Scientist: The target is the putative Se/S carrier protein-like domain-containing protein from Porphyromonas.

Target sequence: MSYEADSRFFLFSTTRDFIRAMKAAEQAELTYRVIAVPTHLSAECGMCLHISSAQEELLETILKRISIPYTIGI

Starting antibody Fv, numbered sequentially along each chain: VH: QVQLVQSGAEVKKPGASVKVSCKAFGYTFSSLMLHWVRQAPGQGLEWVGWILAKLGTTNYAQKFQGRVTMTRDTSISTAYMELSRLRSDDTAVYYCARLRLDDDDEDIWGQGTMVTVSS VL: DIQMTQSPSSVSASVGDRVTIACRASESVENSVNWYQQRPGKAPQLLIYAASNLESGVPSRFSGSGSGTDFTLTINSLQPEDFATYYCQQYFTSTITFGGGTKLEIK

Modelled complex:
Amino acid sequence: MSYEADSRFFLFSTTRDFIRAMKAAEQAELTYRVIAVPTHLSAECGMCLHISSAQEELLETILKRISIPYTIGI
Amino acid sequence: QVQLVQSGAEVKKPGASVKVSCKAFGYTFSSLMLHWVRQAPGQGLEWVGWILAKLGTTNYAQKFQGRVTMTRDTSISTAYMELSRLRSDDTAVYYCARLRLDDDDEDIWGQGTMVTVSS
Amino acid sequence: DIQMTQSPSSVSASVGDRVTIACRASESVENSVNWYQQRPGKAPQLLIYAASNLESGVPSRFSGSGSGTDFTLTINSLQPEDFATYYCQQYFTSTITFGGGTKLEIK
Repeated sequence: MSYEADSRFFLFSTTRDFIRAMKAAEQAELTYRVIAVPTHLSAECGMCLHISSAQEELLETILKRISIPYTIGI
Repeated sequence: QVQLVQSGAEVKKPGASVKVSCKAFGYTFSSLMLHWVRQAPGQGLEWVGWILAKLGTTNYAQKFQGRVTMTRDTSISTAYMELSRLRSDDTAVYYCARLRLDDDDEDIWGQGTMVTVSS
Repeated sequence: DIQMTQSPSSVSASVGDRVTIACRASESVENSVNWYQQRPGKAPQLLIYAASNLESGVPSRFSGSGSGTDFTLTINSLQPEDFATYYCQQYFTSTITFGGGTKLEIK
């Protein structure tokens, strides 16, 4: 799997937070994908939001405003 | 307001495949995460997987990896679950559902589709 | 996958009784637990979400408690319509698992 320099992966510790984040990204009309967490970011299976770096600050602002904890991988 | 209506009962022989449909009415189909849950006669509930209606992304229970395929057709607000290489222990009622996994979700279940696998 | 172990598998009780059903997760699921009621021949219906929150339209005689690994569903003052099978369900991880169910029989 190739990782582009402009990729950002938003990771969540719970399914509830992942779903809330996905809904918030959709409501904000972000361009995003839902993919399995890349193996270089976690040894465990899970789902994450994959976005461009151009949208990183906006998604962070949204998630902070609604108090969704996250981490960002590249 | 969202209603989930499933296709009718199916009778299949071992080794065949079955494709169950689930049509959503009311709410915007593309906003749904649809789950499939099955229940063998007299048994408990068993999660099969989910599909994101907008993106088509799927997540399957490990037991069904390689035998289940979930798809959707957004133009007719319909999700599908296909189970291949059927065996008698796949006999069950198959539900499609929206599960409440967030405070703002709604819990909505289809009526169920009986799939009987017998020789 | 996280196992959800439900007990008892069945219980008989009288109208007016208090019934408690237990569910144990094989590892912590925080509060990511739902409880369902299923009447014979019907789809499951949500009673409790996030361990302790009552779903809209569900009678107040139902309550849920617990966090981490140990969860309970309590029915106070059992009614004839409460004859059903009850399931716990975790959604902490990316996979969904249900408990094995508890069949409640009204004497």

Colleague: However plausible they look, the structures and binding effects here are computed, not measured.

Scientist: The first trial is L:F92K, in CDR3 of the light chain. What happens?

Colleague: It is predicted to be strongly beneficial and becomes the baseline. Like the phenylalanine, L:Lys92 rests against target Thr14 and hydrogen-bonds through its backbone to target Thr15, so the contacts don't explain the gain.

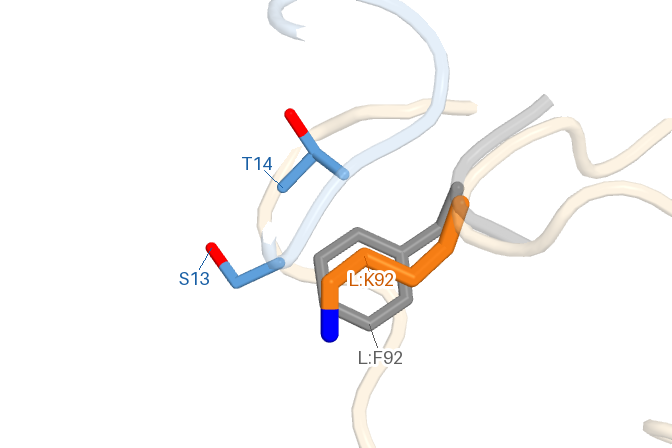
L:F92K beside target Ser13 and Thr14, with the old side chain gray, the new one orange and target residues blue. Only one of the repeated predictions is pictured each time, with dashes for its possible hydrogen bonds; the text goes by what most predictions agree on, which may be fewer bonds.

Scientist: With H: and L: marking the antibody's chains and target residues left unprefixed, what about L:S32D+L:K92Y?

Colleague: That is a far poorer predicted binder. In CDR-L1, L:Ser32 had no stable contact, while L:Asp32 forms a salt bridge with Arg16, as L:Glu30 now does. But H:Asp103 loses its own bridge to Arg16, and L:Tyr91 its backbone bond to Thr15. L:Tyr92 keeps the lysine's contacts. The acids may compete for one arginine, though either mutation could be responsible.

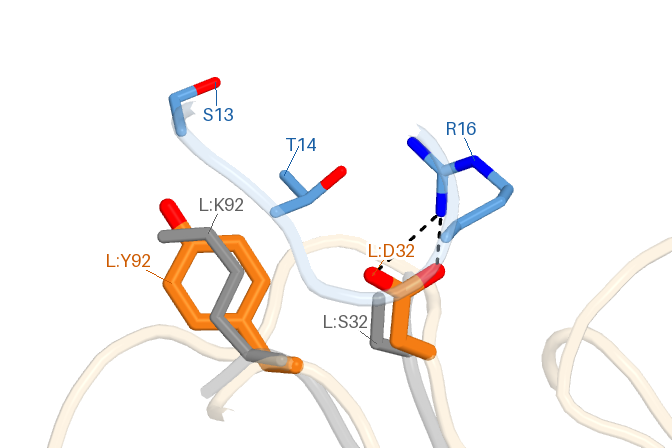
L:S32D+L:K92Y with target Ser13, Thr14 and Arg16.

Scientist: How does L:E30R+L:S94A fare?

Colleague: It is expected to enhance affinity greatly, and both mutations join the baseline. L:Glu30 only grazed Thr14; L:Arg30 lies against it and pairs with Glu44, which L:Lys92 now also touches and bridges. In CDR-L3, L:Ala94 keeps the serine's backbone bond to Thr15, adds a main-chain bond with Cys45 and contacts Met47. Both charge complementarity and a snugger loop may contribute.

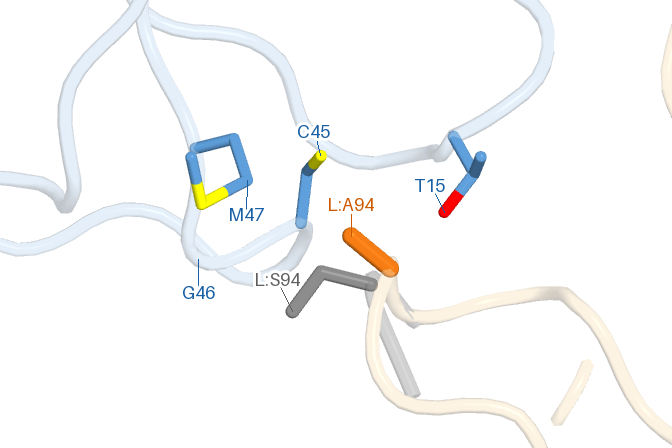
L:S94A with target Thr15, Cys45, Gly46 and Met47.

Scientist: And H:L55Y+L:R30L?

Colleague: The pair is expected to reduce affinity, so it is dropped. In CDR-H2, H:Leu55 lies along Tyr32, Arg33 and Val34, whereas tyrosine reaches only Tyr32, perhaps fitting this strand less well. L:Leu30 gives up the Glu44 salt bridge and only brushes Thr14. This trial can't separate the two effects.

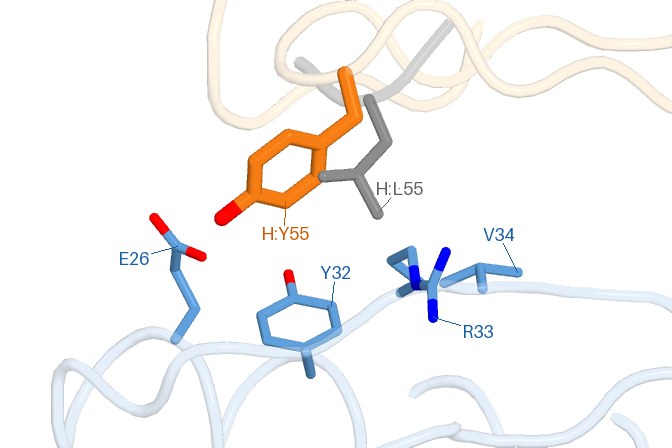
H:L55Y with target Glu26, Tyr32, Arg33 and Val34.

Scientist: What does L:S52D+L:A94V do?

Colleague: It is predicted to be neutral, and the baseline stands. Neither residue at L:52, in CDR-L2, has a lasting contact. L:Val94 keeps alanine's backbone bonds and extends its packing from Met47 to Thr15, Phe18, Cys45 and Gly46. H:Asn59 also meets Met47, and L:Thr93 meets Cys45, yet the added contact brings no evident benefit.

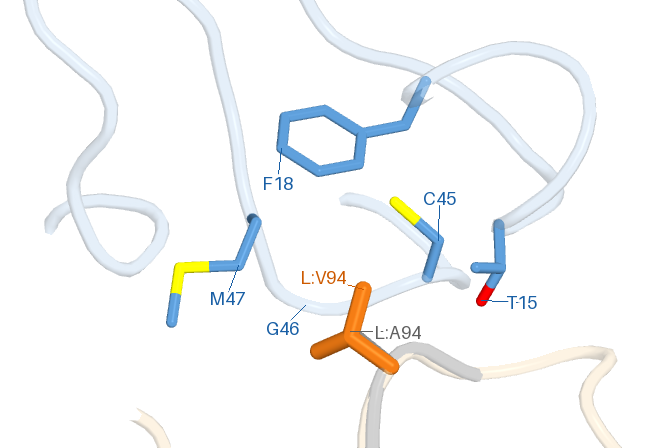
L:A94V with target Thr15, Phe18, Cys45, Gly46 and Met47.

Scientist: What about that valine in L:K92Y+L:A94V?

Colleague: This is a poorer predicted binder. The valine sits as before. L:Tyr92 touches Thr14 but offers Glu44 a hydrogen bond in place of a salt bridge, and L:Arg30 loses its bridge too. Since valine was tolerated in the previous pair, losing the lysine is the likelier cause.

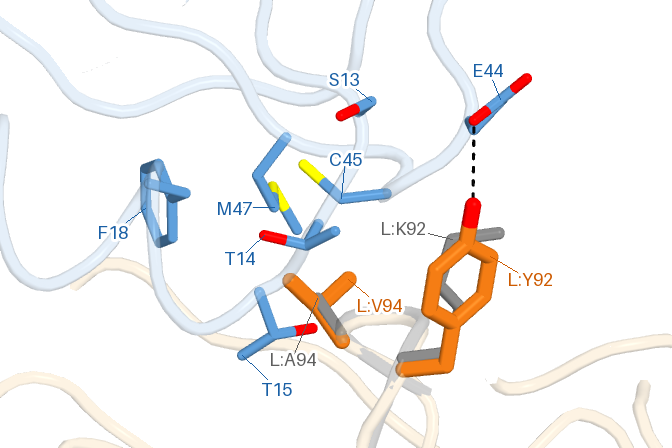
L:K92Y+L:A94V with target residues including Thr14, Thr15, Glu44 and Met47.

Scientist: And L:K92A alone?

Colleague: It is predicted to be strongly deleterious. Alanine keeps the main-chain pairing with Thr15 but loses the other bond to it and all contact with Glu44. The bridge from L:Arg30 to Glu44 and the bond from L:Ala94 to Cys45 also vanish, suggesting that the lysine helps hold this whole patch together.

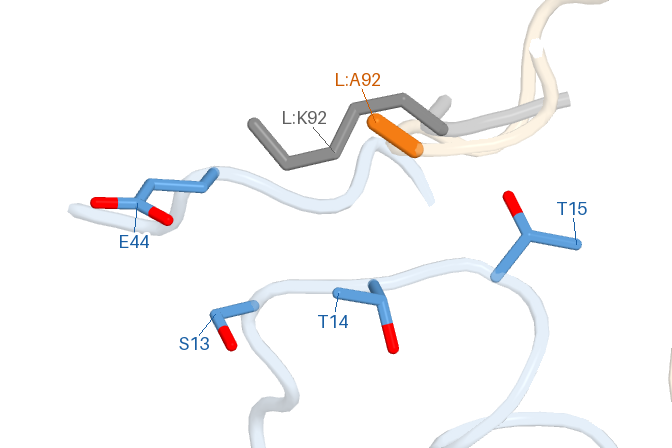
L:K92A with target Ser13, Thr14, Thr15 and Glu44.

Scientist: H:D103W+L:Y91N changes both CDR3 loops. What follows?

Colleague: A large drop in affinity is expected. H:Asp103 paired with Arg16, which the uncharged tryptophan hardly reaches. L:Asn91 preserves the backbone bond to Thr15. Elsewhere, H:Leu101 moves from Ile19 to Thr15 and Arg16, H:Asp102 gains Arg16 but loses its Lys23 bridge, and H:Thr57 loses its bond to Val34. Either mutation could drive this rearrangement.

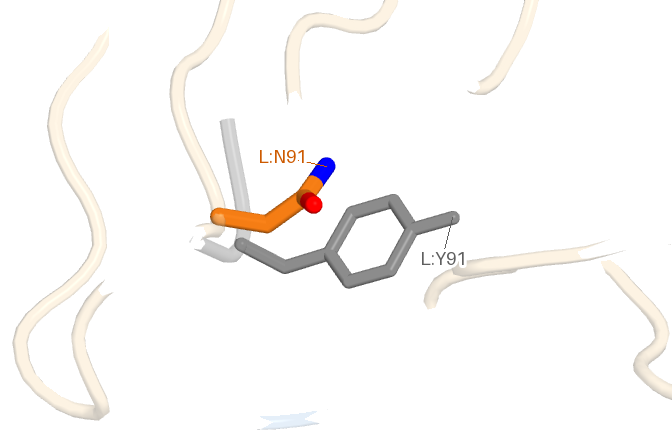
L:Y91N, with no target residue near enough to draw.

Scientist: What is the effect of L:R30V?

Colleague: It is predicted to be neutral, so arginine stays. Valine loses both the Thr14 contact and the Glu44 salt bridge, which therefore look dispensable. The earlier gain from L:E30R+L:S94A may owe more to the alanine, or to removing a negative charge near Glu44.

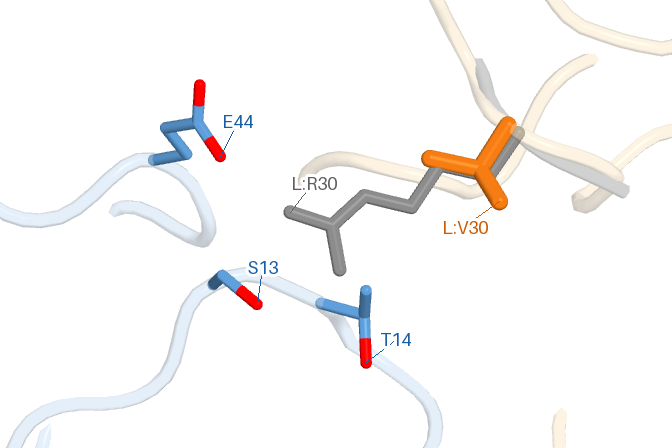
L:R30V with target Ser13, Thr14 and Glu44.

Scientist: How about H:L55I+L:K92R?

Colleague: That gives a much poorer predicted binder. L:Arg92 retains lysine's contacts, touches Thr14 and bonds to the Ser13 backbone. H:Ile55, branched closer to its backbone than leucine, keeps Val34 but loses Tyr32 and Arg33. The lost packing is a plausible cause, although a cost from the bulkier arginine can't be excluded.

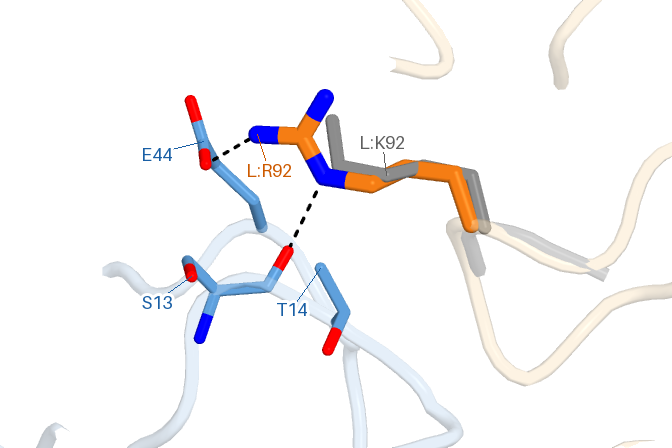
L:K92R with target Ser13, Thr14 and Glu44.

Scientist: What happens with H:L52A, in CDR-H2?

Colleague: It is expected to reduce affinity sharply. Leucine sat against Met22 and Val34; alanine touches Glu26 instead, and the binder shifts on the target. H:Trp50 leaves Met47 for Met22 and Val34, and H:Met33 reaches Met22, while H:Lys54 loses its Glu26 salt bridge and H:Leu55 loses Tyr32. The leucine seems to fill a hydrophobic space that sets the binding orientation.

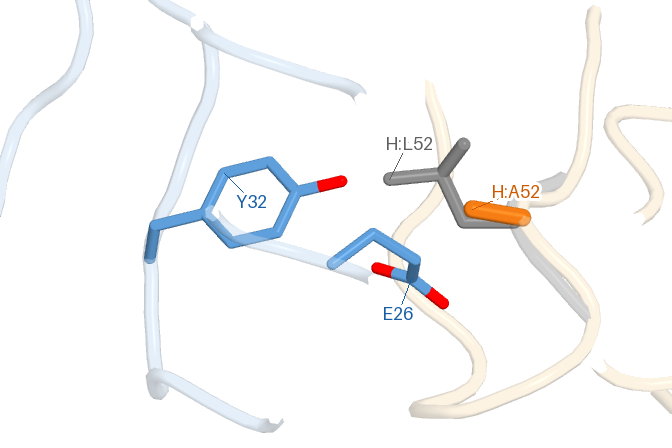
H:L52A with target Glu26 and Tyr32, the old binder overlaid on the new pose.

Scientist: And H:D102Q+H:D105E, in CDR-H3?

Colleague: Together they are predicted to be highly deleterious. Both aspartates formed salt bridges with Lys23. H:Glu105 still does, but neutral H:Gln102 cannot, although it keeps Arg20 and adds contact with Arg16 and Ile19. The bond from H:Thr57 to Val34 also goes. Against this basic helix, extra packing may be a poor substitute for charge, though neither mutation is tested alone.

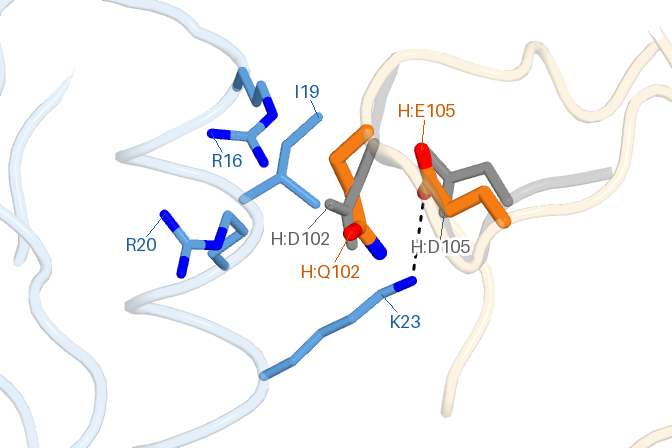
H:D102Q+H:D105E with target Arg16, Ile19, Arg20 and Lys23.

Scientist: What does L:S52D do by itself?

Colleague: Predicted affinity is about the same, and the mutation isn't kept. Neither serine nor aspartate engages the target consistently, so the new charge presumably has no partner there.

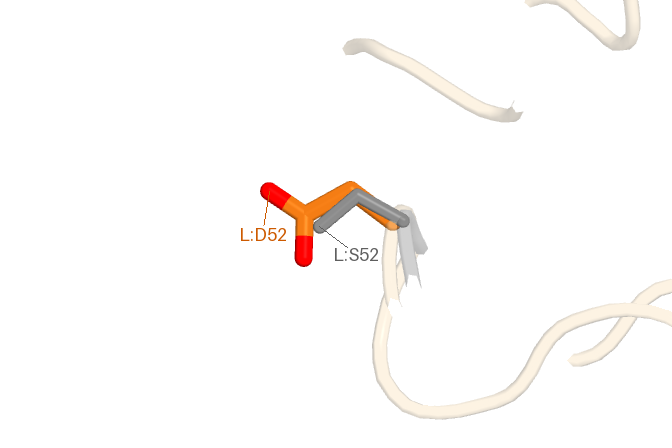
L:S52D, with no target residue close enough to show.

Scientist: How does L:R30N+L:K92S compare with the baseline?

Colleague: It is a far poorer predicted binder. Both residues lose their bridges to Glu44, and L:Asn30 only skims Thr14. L:Ser92 keeps its backbone bonds to Thr15, but those from L:Ala94 to Cys45 and H:Thr57 to Val34 disappear. Given the single mutations at these positions, losing the lysine probably matters more.

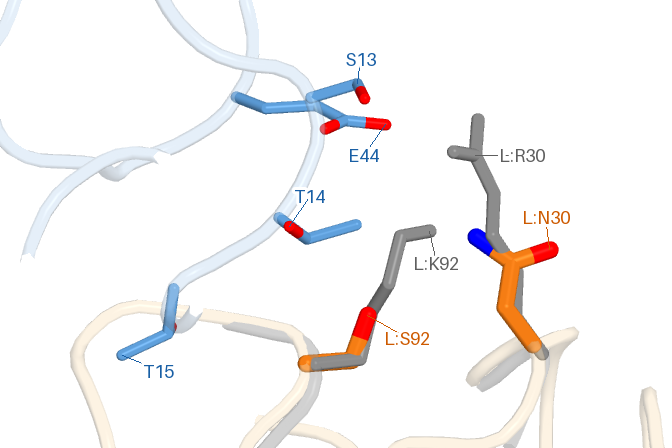
L:R30N+L:K92S with target Ser13, Thr14, Thr15 and Glu44.

Scientist: And H:M33Q+L:R30S?

Colleague: This pair is expected to reduce affinity greatly. H:Met33, in CDR-H1, rested on Ile19; the polar glutamine finds no stable contact, and H:Leu101 loses Ile19 too. L:Ser30 lets go of Thr14 and Glu44. Because valine lost those same contacts harmlessly, I suspect the uncovering of Ile19.

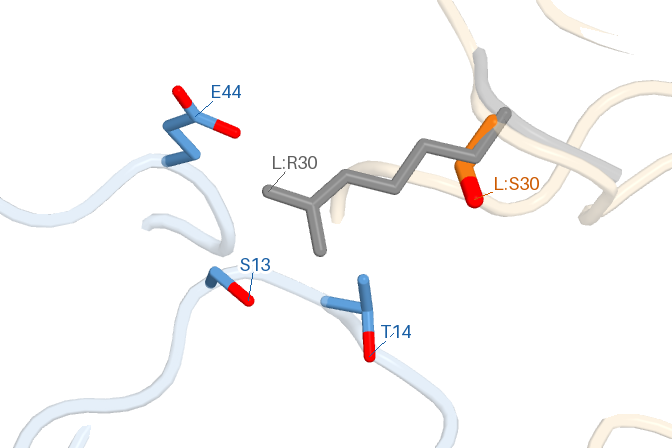
L:R30S with target Ser13, Thr14 and Glu44.

Scientist: What about L:A94H?

Colleague: It is predicted to be strongly deleterious. Histidine keeps the Thr15 bond and Met47 contact, reaches Phe18 and Gly46, and bonds to the Met47 backbone, but loses the Cys45 bond. L:Arg30 also leaves Thr14 and Glu44, and L:Lys92 no longer packs against Glu44. The ring may be too large for a site that accepts alanine or valine.

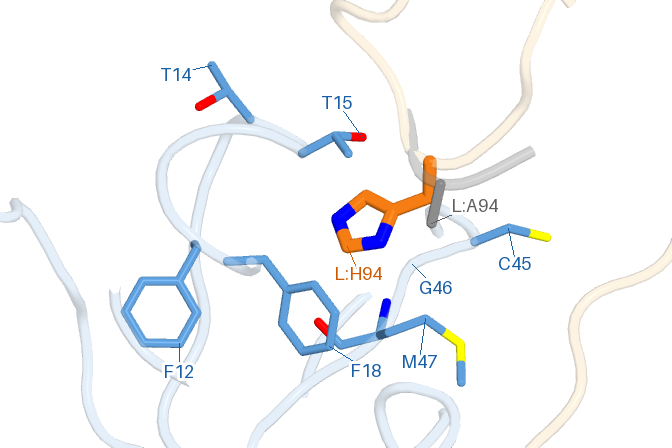
L:A94H with target residues including Phe18, Cys45, Gly46 and Met47.

Scientist: And its neighbour, L:T95S?

Colleague: That is predicted to be neutral, leaving the baseline unchanged. Neither residue holds a contact with the target, so threonine's methyl group probably contributes little.

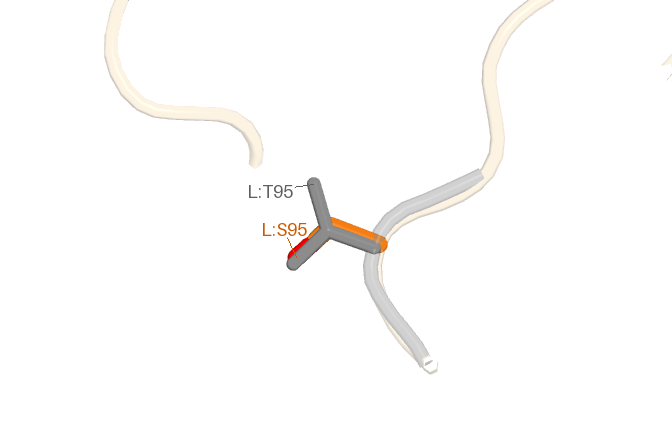
L:T95S, with no target residue within drawing range.

Scientist: Which design is best overall?

Colleague: The one carrying L:E30R+L:F92K+L:S94A. It is a far better predicted binder than the start, with a confidently modelled interface.

Its sequence: VH: QVQLVQSGAEVKKPGASVKVSCKAFGYTFSSLMLHWVRQAPGQGLEWVGWILAKLGTTNYAQKFQGRVTMTRDTSISTAYMELSRLRSDDTAVYYCARLRLDDDDEDIWGQGTMVTVSS VL: DIQMTQSPSSVSASVGDRVTIACRASESVRNSVNWYQQRPGKAPQLLIYAASNLESGVPSRFSGSGSGTDFTLTINSLQPEDFATYYCQQYKTATITFGGGTKLEIK

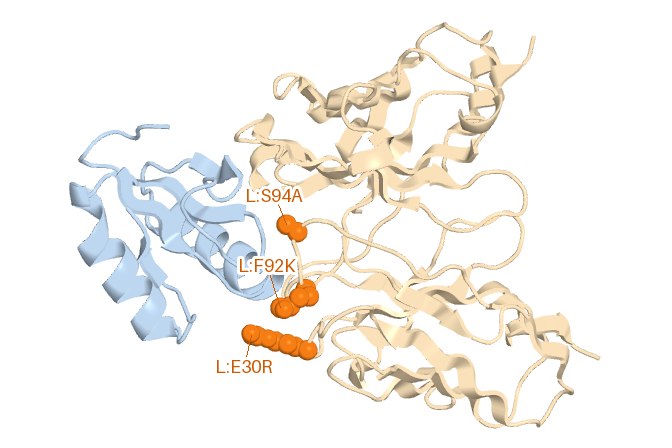
The final complex, target pale blue and binder pale orange, with the side chains of L:E30R+L:F92K+L:S94A as orange spheres.

Scientist: So what does this target want from a binder?

Colleague: The predictions favor a CDR-L3 whose backbone bonds to Thr15 and Cys45, with lysine at L:92 facing Glu44 and a small nonpolar residue at L:94. L:30 accepts arginine or valine, and the changes tried at L:52 and L:95 matter little.

On the heavy chain, they favor leucine at H:52 against Met22 and Val34. Paired mutations suggest, less firmly, keeping H:Leu55 along the strand, hydrophobic H:Met33 on Ile19, and the aspartates at H:102, H:103 and H:105 opposite Arg16 and Lys23. They argue against shrinking H:Leu52, replacing L:Lys92, putting a bulky ring at L:94, or trading CDR-H3's negative charges for extra contact.